Our target was the bacterial molecular chaperone DnaJ, possibly just one domain of it.

Target sequence: MTKRSETFLSLVHSDPANPLFRFSLGQCLLQEGKAQDALIHLEKAAAAKADWMMPKILLGKCYLALGQKEPAKVVLQEALQCAVSQGHEDPEAELRVLLSQL

Starting nanobody, numbered sequentially along the chain: QVQLQESGGGLVQAGGSLRLSCAASGSISRIDIMGWYRQAPGKEREQVAGINSYGATLYADSVKGRFTISRDNDTVYLQMNSLKPEDTAVYYCAALAESERRPGVARRYWGQGTQVTVSS

Modelled complex:
């Protein structure tokens, strides 16, 4: 059975610079429980657009799954800044709870 | 084996709104990403918006805040508000989909395009 992450990997290979393809691969790998493999892809997605909140959220969760609290705090604070400035109320609330637990 | 049908284009005055739809049909196992591209005369085709199967969205800077992509099953929508003459283009639906015959292999499918014309 082909894993969903293999499909997204092929999409990234077809257009390595597409930020949504890169993010989708990282998101899929994280949902498959492969946080280590997801890390580089979520880092690339977060770097591709500075004001893009979702990669920062997932990158933070990825760091937490790997036991790396300090990088997680940094990127989750960046995500919170995006949520506040862009008016994303539900993500803002989630991020404040998550950060309070670190 | 996968076909995309756009609708909702047309002529609209600047400041107006249009909603594009695109329905996918055929032997579809899964649609991994859907999106909208546009090509104006004399310009290269550019990605306008995309949405993945988890609901994450991405927009071109030129349309951010004015356009909203959404998805309901195998149909993707583009709500276009505050339209400008610069938005005049042929808008193409795109899907990255897995067919029932080749599971796990996504292929890009294109619609035929729908004209959007924004008059000043």
């Amino acid at each position: 059975m082909t894993k969903r992450s293999e499909t997204f990997l092929s999409l990234v290979h077809s257009d390595p610079a597409n930020p949504l393809f890169r993010f989708s691969l990282g998101q899929c790998l994280l949902q498959e429980g492969k946080a280590q493999d997801a890390l580089i892809h979520l880092e690339k997605a977060a770097a591709a657009k500075a004001d893009w909140m979702m990669p920062k959220i997932l990158l933070g969760k990825c760091y937490l799954a790997l036991g790396q609290k300090e990088p997680a705090k940094v990127v989750l604070q960046e995500a919170l800044q995006c949520a506040v400035s862009q008016g994303h109320e539900d993500p803002e609330a989630e991020l404040r709870v998550l950060l309070s637990q670190l | 084996q996968v076909q995309l049908q756009e609708s909702g284009g047309g002529l609209v005055q600047a400041g107006g709104s249009l909603r594009l739809s695109c329905a996918a049909s055929g032997s579809i196992s899964r649609i991994d990403i859907m999106g909208w591209y546009r090509q104006a005369p004399g310009k290269e085709r550019e990605q306008v918006a995309g949405i993945n199967s988890y609901g994450a969205t991405l927009y071109a800077d030129s349309v951010k805040g004015r356009f909203t992509i959404s998805r309901d099953n195998d149909t993707v929508y583009l709500q276009m508000n505050s339209l400008k003459p610069e938005d005049t283009a042929v808008y193409y639906c795109a899907a990255l989909a897995e067919s029932e015959r080749r599971p796990g292999v996504a292929r890009r499918y294109w619609g035929q395009g729908t004209q959007v014309t924004v008059s000043s």

Every structure and binding outcome you will meet here came from computation, and none was measured.

We began with A106Y, which likely made a looser binder than the starting design. The binder's Ala106, in CDR3, had rested against the target's Leu11. Tyrosine reached Thr7 as well, but the binder's Glu98 stopped packing against that threonine and Gly104 lost its backbone hydrogen bond to it. The ring may have crowded its neighbors, and alanine stayed.

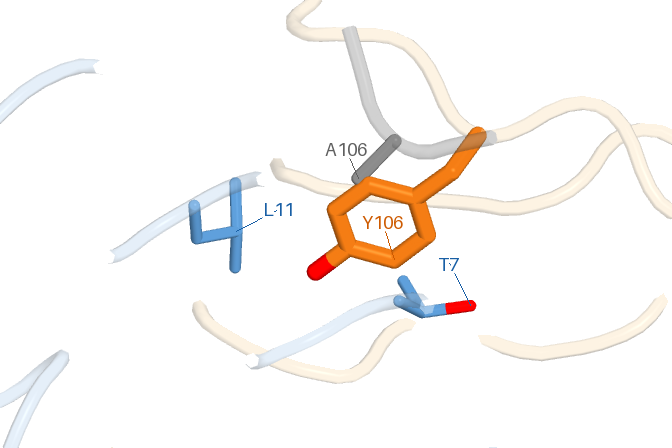
A106Y beside the target's Thr7 and Leu11, with the old side chain in gray, the new one in orange and target residues in blue. In every panel, a dashed line is a polar contact in that particular model; some don't hold up in repeat predictions, and the text doesn't count them.

For Y54F with R108Q, the model expected binding to fall. In CDR2, Tyr54 had lain against the target's Phe8, Gln27, Cys28 and Gln31, whereas phenylalanine kept only the two glutamines. In CDR3, Gln108 gave up the arginine's contact with the target's Phe21, and the same two links to Thr7 disappeared. Either mutation could have been responsible, and neither was kept.

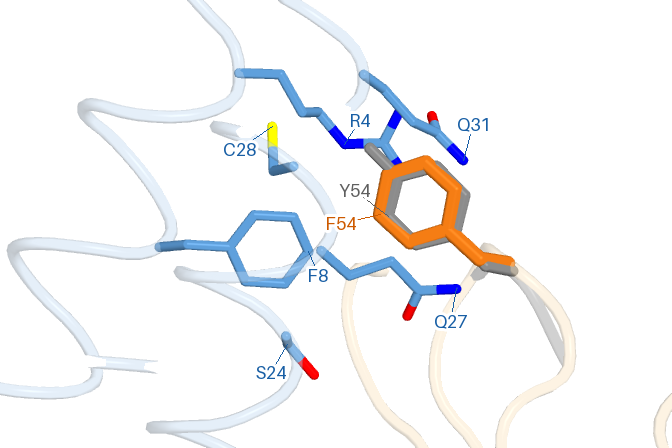
Y54F among the target's Arg4, Phe8, Ser24, Gln27, Cys28 and Gln31.

Predicted affinity after D32G with L58I was about unchanged. Glycine in CDR1 gave up Asp32's salt bridge to the target's Arg4 and only grazed Phe8. In CDR2, isoleucine covered the same target residues as Leu58: Pro19, Leu20, Lys49 and Trp52. The salt bridge may have been worth little here, or one mutation may have offset the other. We stayed with the starting design.

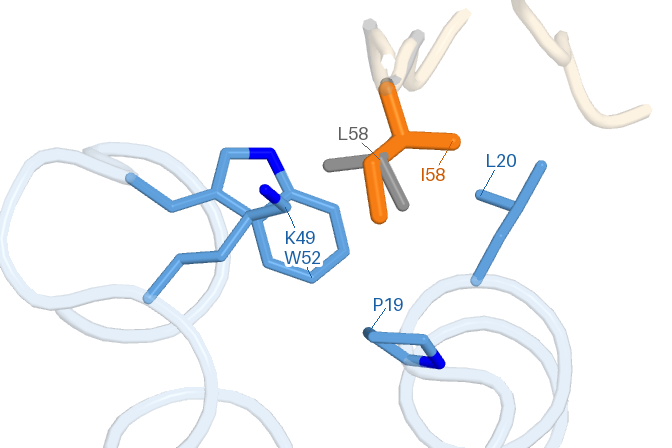
L58I with the target's Pro19, Leu20, Lys49 and Trp52.

A106L likely loosened binding relative to the running best. Like tyrosine, leucine touched both Thr7 and Leu11 on the target. The binder's Arg108 gained a salt bridge to Asp15, but its Tyr54 came off Phe8 and its Glu98 no longer packed against Thr7. Two larger residues had now fallen short of alanine, which suggested limited room.

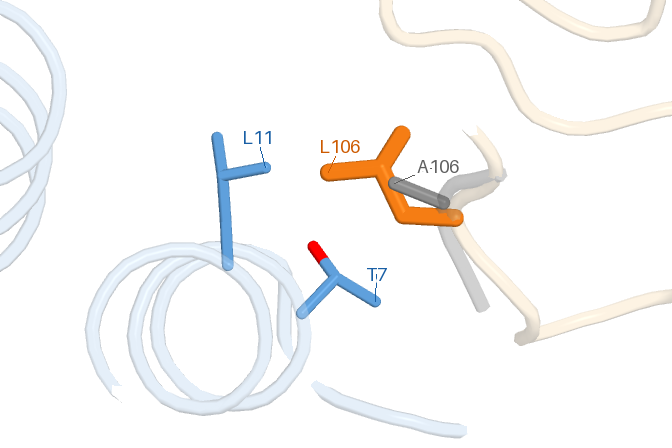
A106L next to the target's Thr7 and Leu11.

For R107Q, the model expected binding to rise. Neither arginine nor glutamine at this CDR3 position touched the target consistently, and the binder even lost Glu98's packing and Gly104's hydrogen bond at the target's Thr7. The contacts did not explain the gain, though removing a positive charge might have affected the loop indirectly. This mutant became the running best.

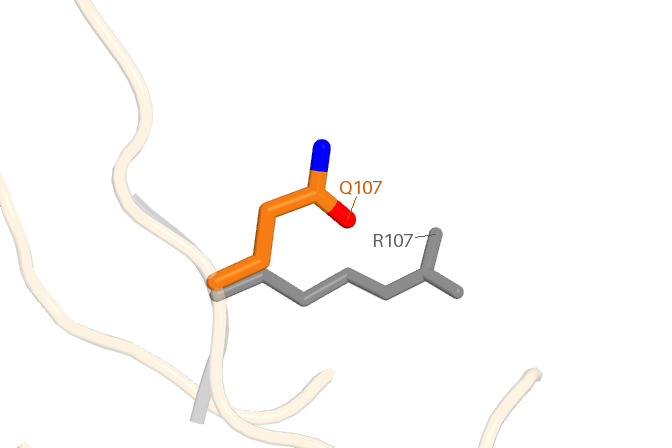
R107Q, with the old binder overlaid on the new pose and no target residue near enough to be drawn.

Predicted affinity after G104F stayed about level. The binder's Gly104, in CDR3, had only brushed the target's Thr2, Lys3 and Arg4, while phenylalanine settled against Glu6. A charged side chain offers an aromatic ring little greasy surface, which may be why the extra bulk earned nothing. Glycine remained.

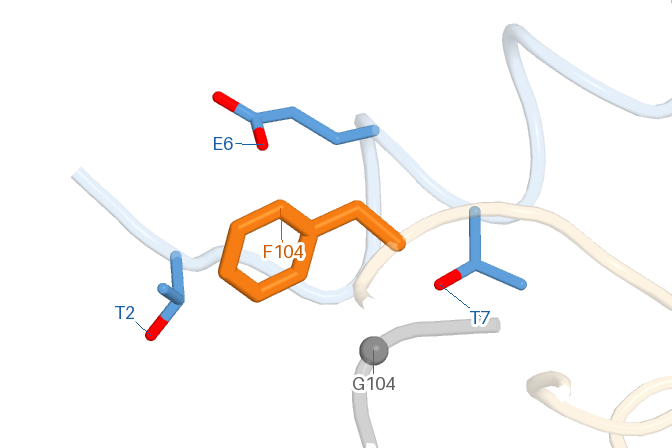
G104F near the target's Thr2, Glu6 and Thr7, with the old binder overlaid on the new pose.

Y54F together with V105H likely made a tighter binder. In the running best, the binder's Tyr54 had sat against the target's Phe23 and Met54, hydrogen bonding to Gln27. Phenylalanine lay instead across Arg4, Phe8, Gln27, Cys28 and Gln31. In CDR3, Val105 had touched the target's Met1 and Thr2, whereas histidine just skimmed Thr7 and Ser10. The binder's Asp32 also lost its salt bridge to Arg4.

The broader seat for the ring was a tempting explanation, but Y54F had also appeared in an unsuccessful pair, and neither mutation was tested alone. Both were carried forward.

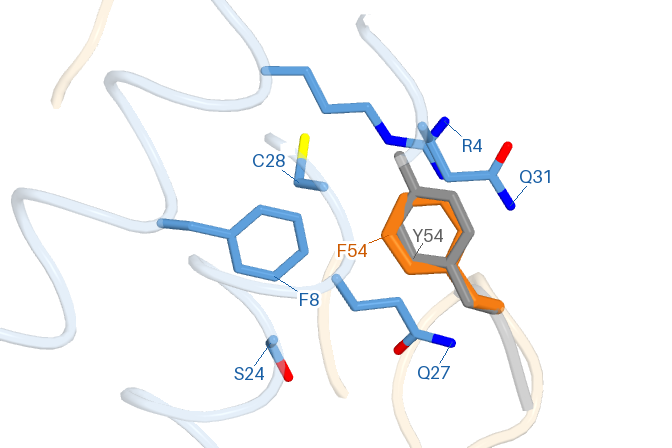
Y54F with the target's Arg4, Phe8, Ser24, Gln27, Cys28 and Gln31, the old binder overlaid on the new pose.

With L58V, the model expected binding to drop. Valine held on to the target's Leu20 and Trp52 but no longer reached Pro19 or Lys49, and the binder's framework Lys64 lost its salt bridge to Asp51. Isoleucine had covered this whole patch, so valine was probably just too short. We kept leucine.

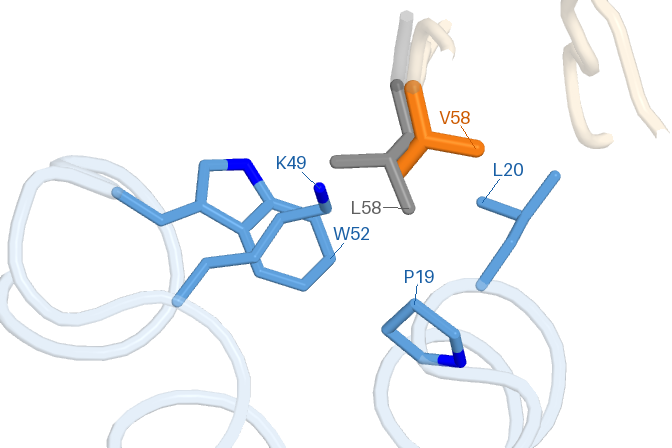
L58V facing the target's Pro19, Leu20, Lys49 and Trp52.

Predicted affinity after I33W was sharply reduced. Tryptophan in CDR1 touched the same target residues as Ile33, namely Phe8, Leu20 and Phe21. Around it, however, the binder's Phe54 left Phe8 and its Leu96 left Phe21, although Asp32 recovered its salt bridge. The large ring seemed to wedge apart a well-fitted hydrophobic cluster, and it was discarded.

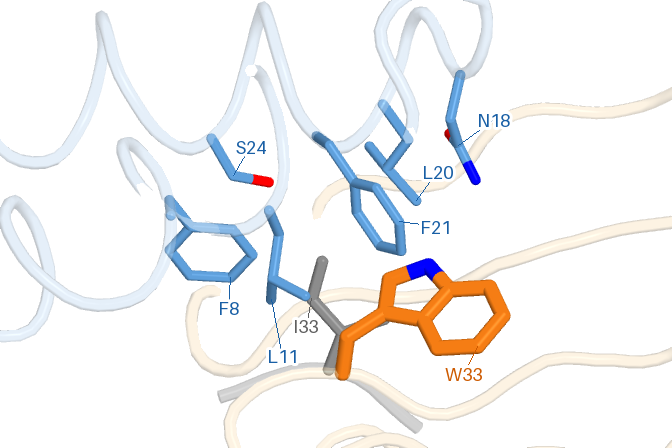
I33W amid the target's Phe8, Leu11, Asn18, Leu20, Phe21 and Ser24.

R30W likely made a much looser binder than the running best. Arg30, in CDR1, had leaned on the target's Arg4 despite their like charges. Tryptophan kept that contact, and the binder's Asp32 and Glu98 both formed salt bridges to Arg4. But Phe54 lost touch with that arginine, and Ala106 lost a backbone hydrogen bond to the target's Ser10. The bulk may have disturbed more than those bridges repaid, so Arg30 stayed.

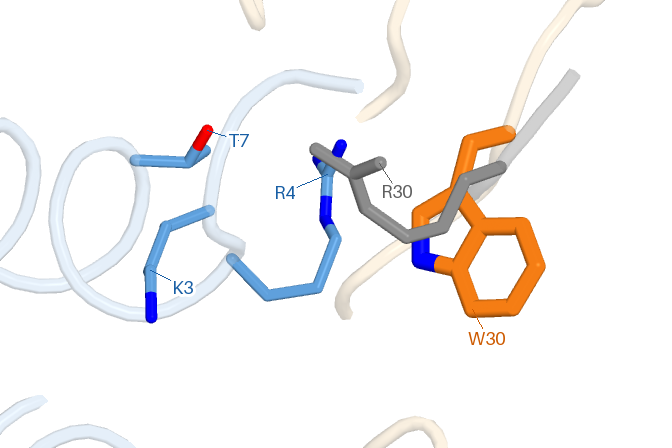
R30W alongside the target's Lys3, Arg4 and Thr7.

For R30Q, the model expected binding to hold. Glutamine removed the like-charge pairing but made only glancing contact with the target's Arg4. Perhaps relieved repulsion and lost packing canceled out, or neither mattered much. The running best stood.

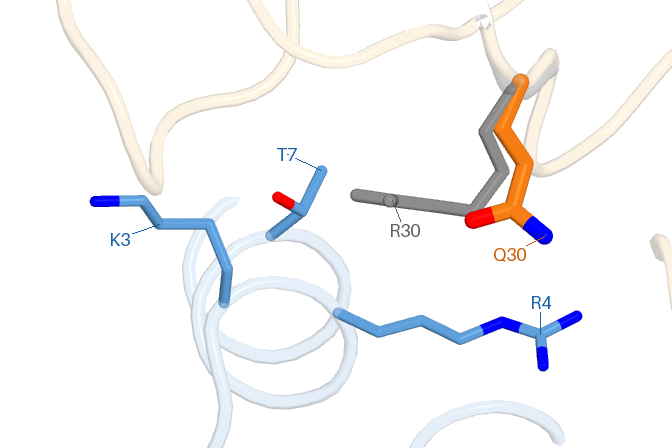
R30Q near the target's Lys3, Arg4 and Thr7.

Predicted affinity after F54Q was reduced. The binder's new glutamine touched the target's Gln27 and hydrogen bonded to Gln31, but surrendered the ring's contacts with Arg4, Phe8 and Cys28. Even with Asp32's salt bridge restored, a polar side chain apparently could not replace that broad aromatic face. Phenylalanine was retained.

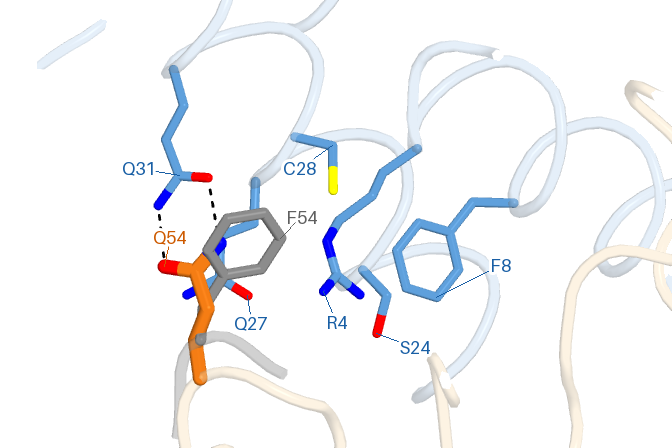
F54Q with the target's Arg4, Phe8, Ser24, Gln27, Cys28 and Gln31.

D32E likely tightened binding. In the running best, the binder's Asp32 had touched the target's Phe8 without bridging to Arg4. Glutamate, one carbon longer, packed against both and made the salt bridge, although the binder's Asn52 lost some packing on Ser24. Several poorer mutants had also had a bridge here, so the advantage plausibly lay in reaching Arg4 while Phe54 stayed seated. This became the running best.

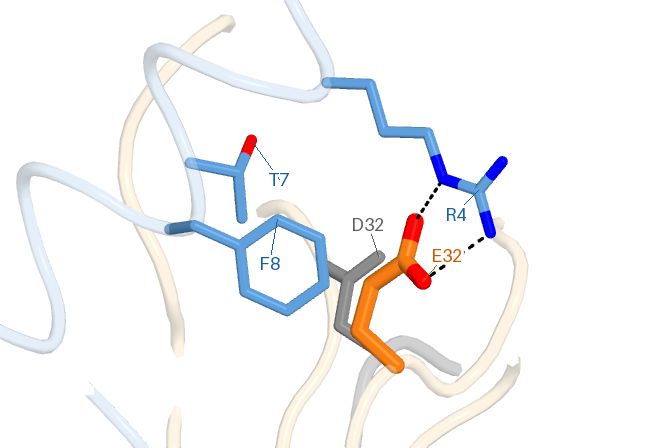
D32E beside the target's Arg4, Thr7 and Phe8.

For N52R, the model expected binding to fall steeply. Asn52, in CDR2, had hydrogen bonded to the target's Ser24 and Gln27. With arginine, the binder took a different pose, in which the new side chain formed salt bridges to the target's Glu43 and Glu78. A long, charged residue probably could not fit the original polar site, and asparagine stayed.

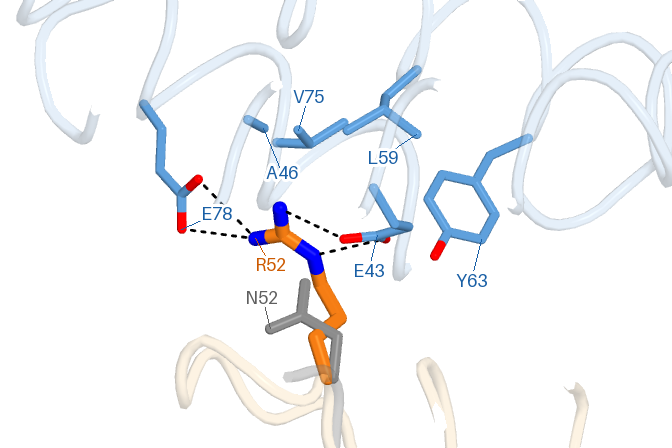
N52R with the target's Glu43, Ala46, Leu59, Tyr63, Val75 and Glu78, the old binder overlaid on the new pose.

Predicted affinity after H105L with A106Y was greatly reduced. The binder's Leu105 found no lasting contact where histidine had skimmed the target's Thr7 and Ser10. Tyr106 touched Thr7 but lost both of alanine's interactions, the packing on Leu11 and the backbone hydrogen bond to Ser10. That fitted the earlier trouble with bulk at 106, although Leu105 may have shared the blame. Both were dropped.

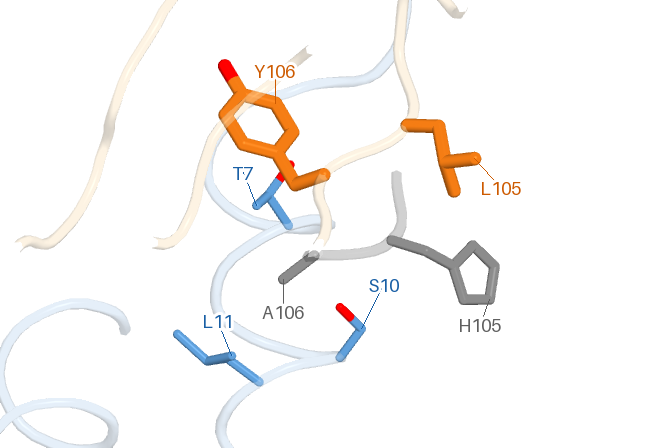
H105L and A106Y near the target's Thr7, Ser10 and Leu11.

P103H likely left the binder neither tighter nor looser. Proline and histidine both rested against the target's Lys3, so this CDR3 position seemed able to take either ring. We kept proline.

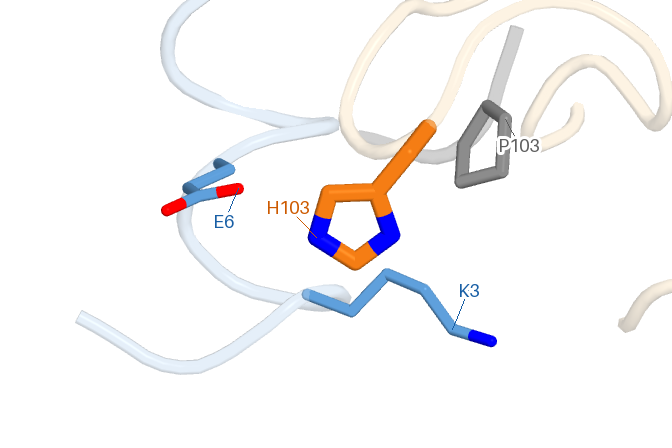
P103H next to the target's Lys3 and Glu6.

With L96F, the model expected binding to stay about the same. At the base of CDR3, phenylalanine met the target's Leu11 and Phe21, just as leucine had. Either hydrophobic side chain appeared sufficient, and leucine remained.

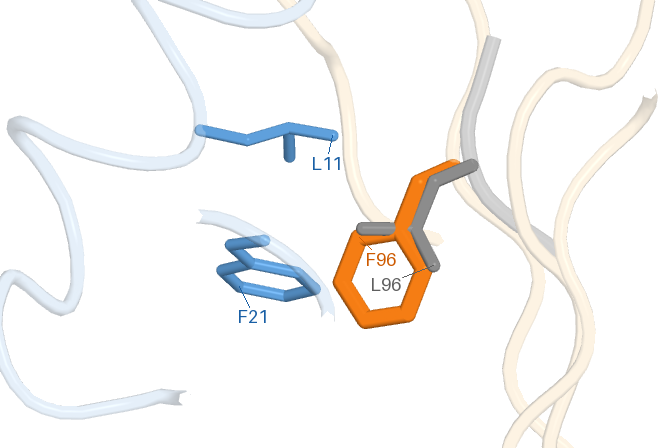
L96F against the target's Leu11 and Phe21.

Predicted affinity after R30E was essentially unchanged. Glutamate replaced the binder's like-charge contact with a salt bridge to the target's Arg4, which you might expect to help. Yet positive, neutral and negative residues had now fared alike here, suggesting that charge at this position mattered little. Arg30 stayed.

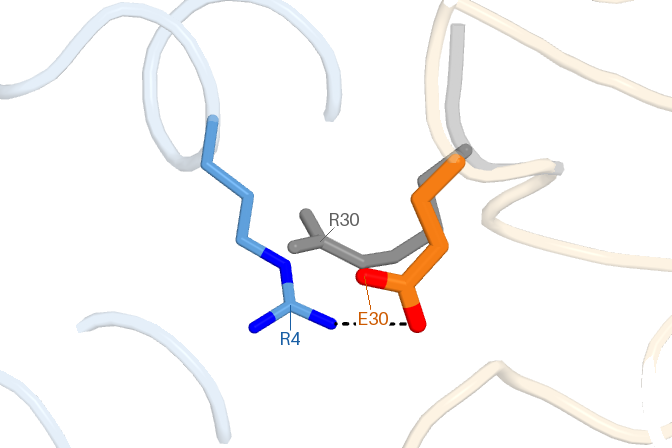
R30E with the target's Arg4.

N52M with A56N likely made a far looser binder. In CDR2, Asn52 had hydrogen bonded to the target's Ser24 and Gln27, and Ala56 had nestled against Phe23. The mutant could not be placed reliably on the target, so we had no new contacts to read. Methionine lacks asparagine's amide, and asparagine is larger and more polar than alanine, so either could have hurt. Neither was kept.

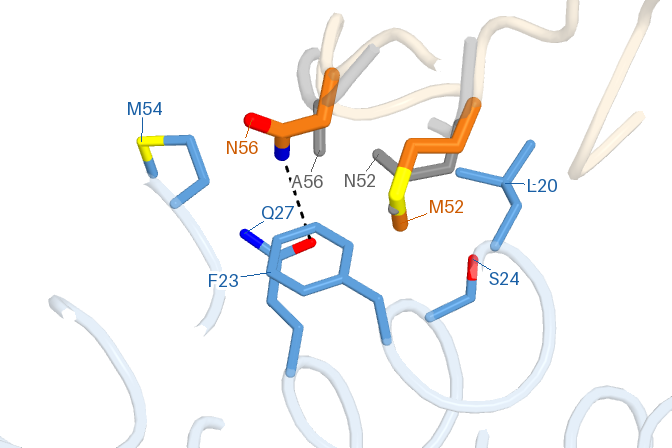
N52M and A56N with the target's Leu20, Phe23, Ser24, Gln27 and Met54.

The best design overall carried D32E, Y54F, V105H and R107Q. It was predicted to bind far better than the start, with a confidently modelled interface.

Final sequence: QVQLQESGGGLVQAGGSLRLSCAASGSISRIEIMGWYRQAPGKEREQVAGINSFGATLYADSVKGRFTISRDNDTVYLQMNSLKPEDTAVYYCAALAESERRPGHAQRYWGQGTQVTVSS

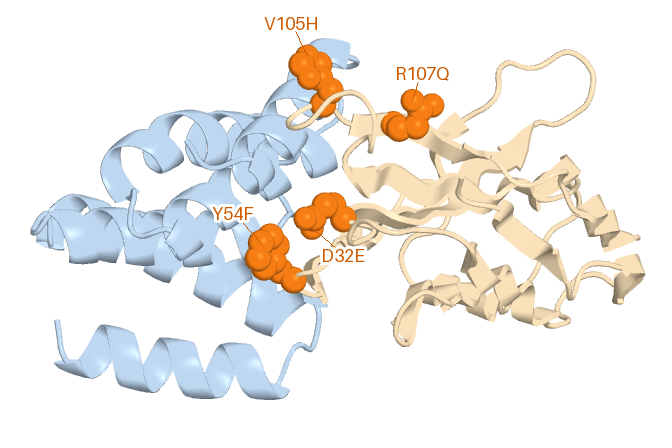
The whole final complex, with the target in pale blue, the binder in pale orange and the side chains that differ from the start as orange spheres.

So what did this target want? The predictions favored close-fitting hydrophobic residues over its Phe8, Leu11 and Phe21: isoleucine at binder position 33, leucine or phenylalanine at 96, and a small alanine at 106. They favored an aromatic ring at 54 spanning the target's Arg4, Phe8, Gln27, Cys28 and Gln31, and leucine or probably isoleucine at 58, long enough to cover Pro19, Leu20, Lys49 and Trp52.

Among the binder's polar residues, they favored Glu32 reaching the target's Arg4 and Asn52 hydrogen bonding to Ser24 and Gln27. Gln107 was preferred to arginine for reasons the contacts never revealed, and His105's own contribution remained unknown. The framework's Gln47, Asp61 and Lys64 paired with the target's Asn18, Lys49 and Asp51, but were never varied.

The predictions argued against tryptophan at binder positions 30 and 33, bulk at 106, valine at 58, glutamine at 54 and arginine at 52. They also gave little reason to chase salt bridges for their own sake, since new ones repeatedly turned up in mutants that lost packing elsewhere and fared worse.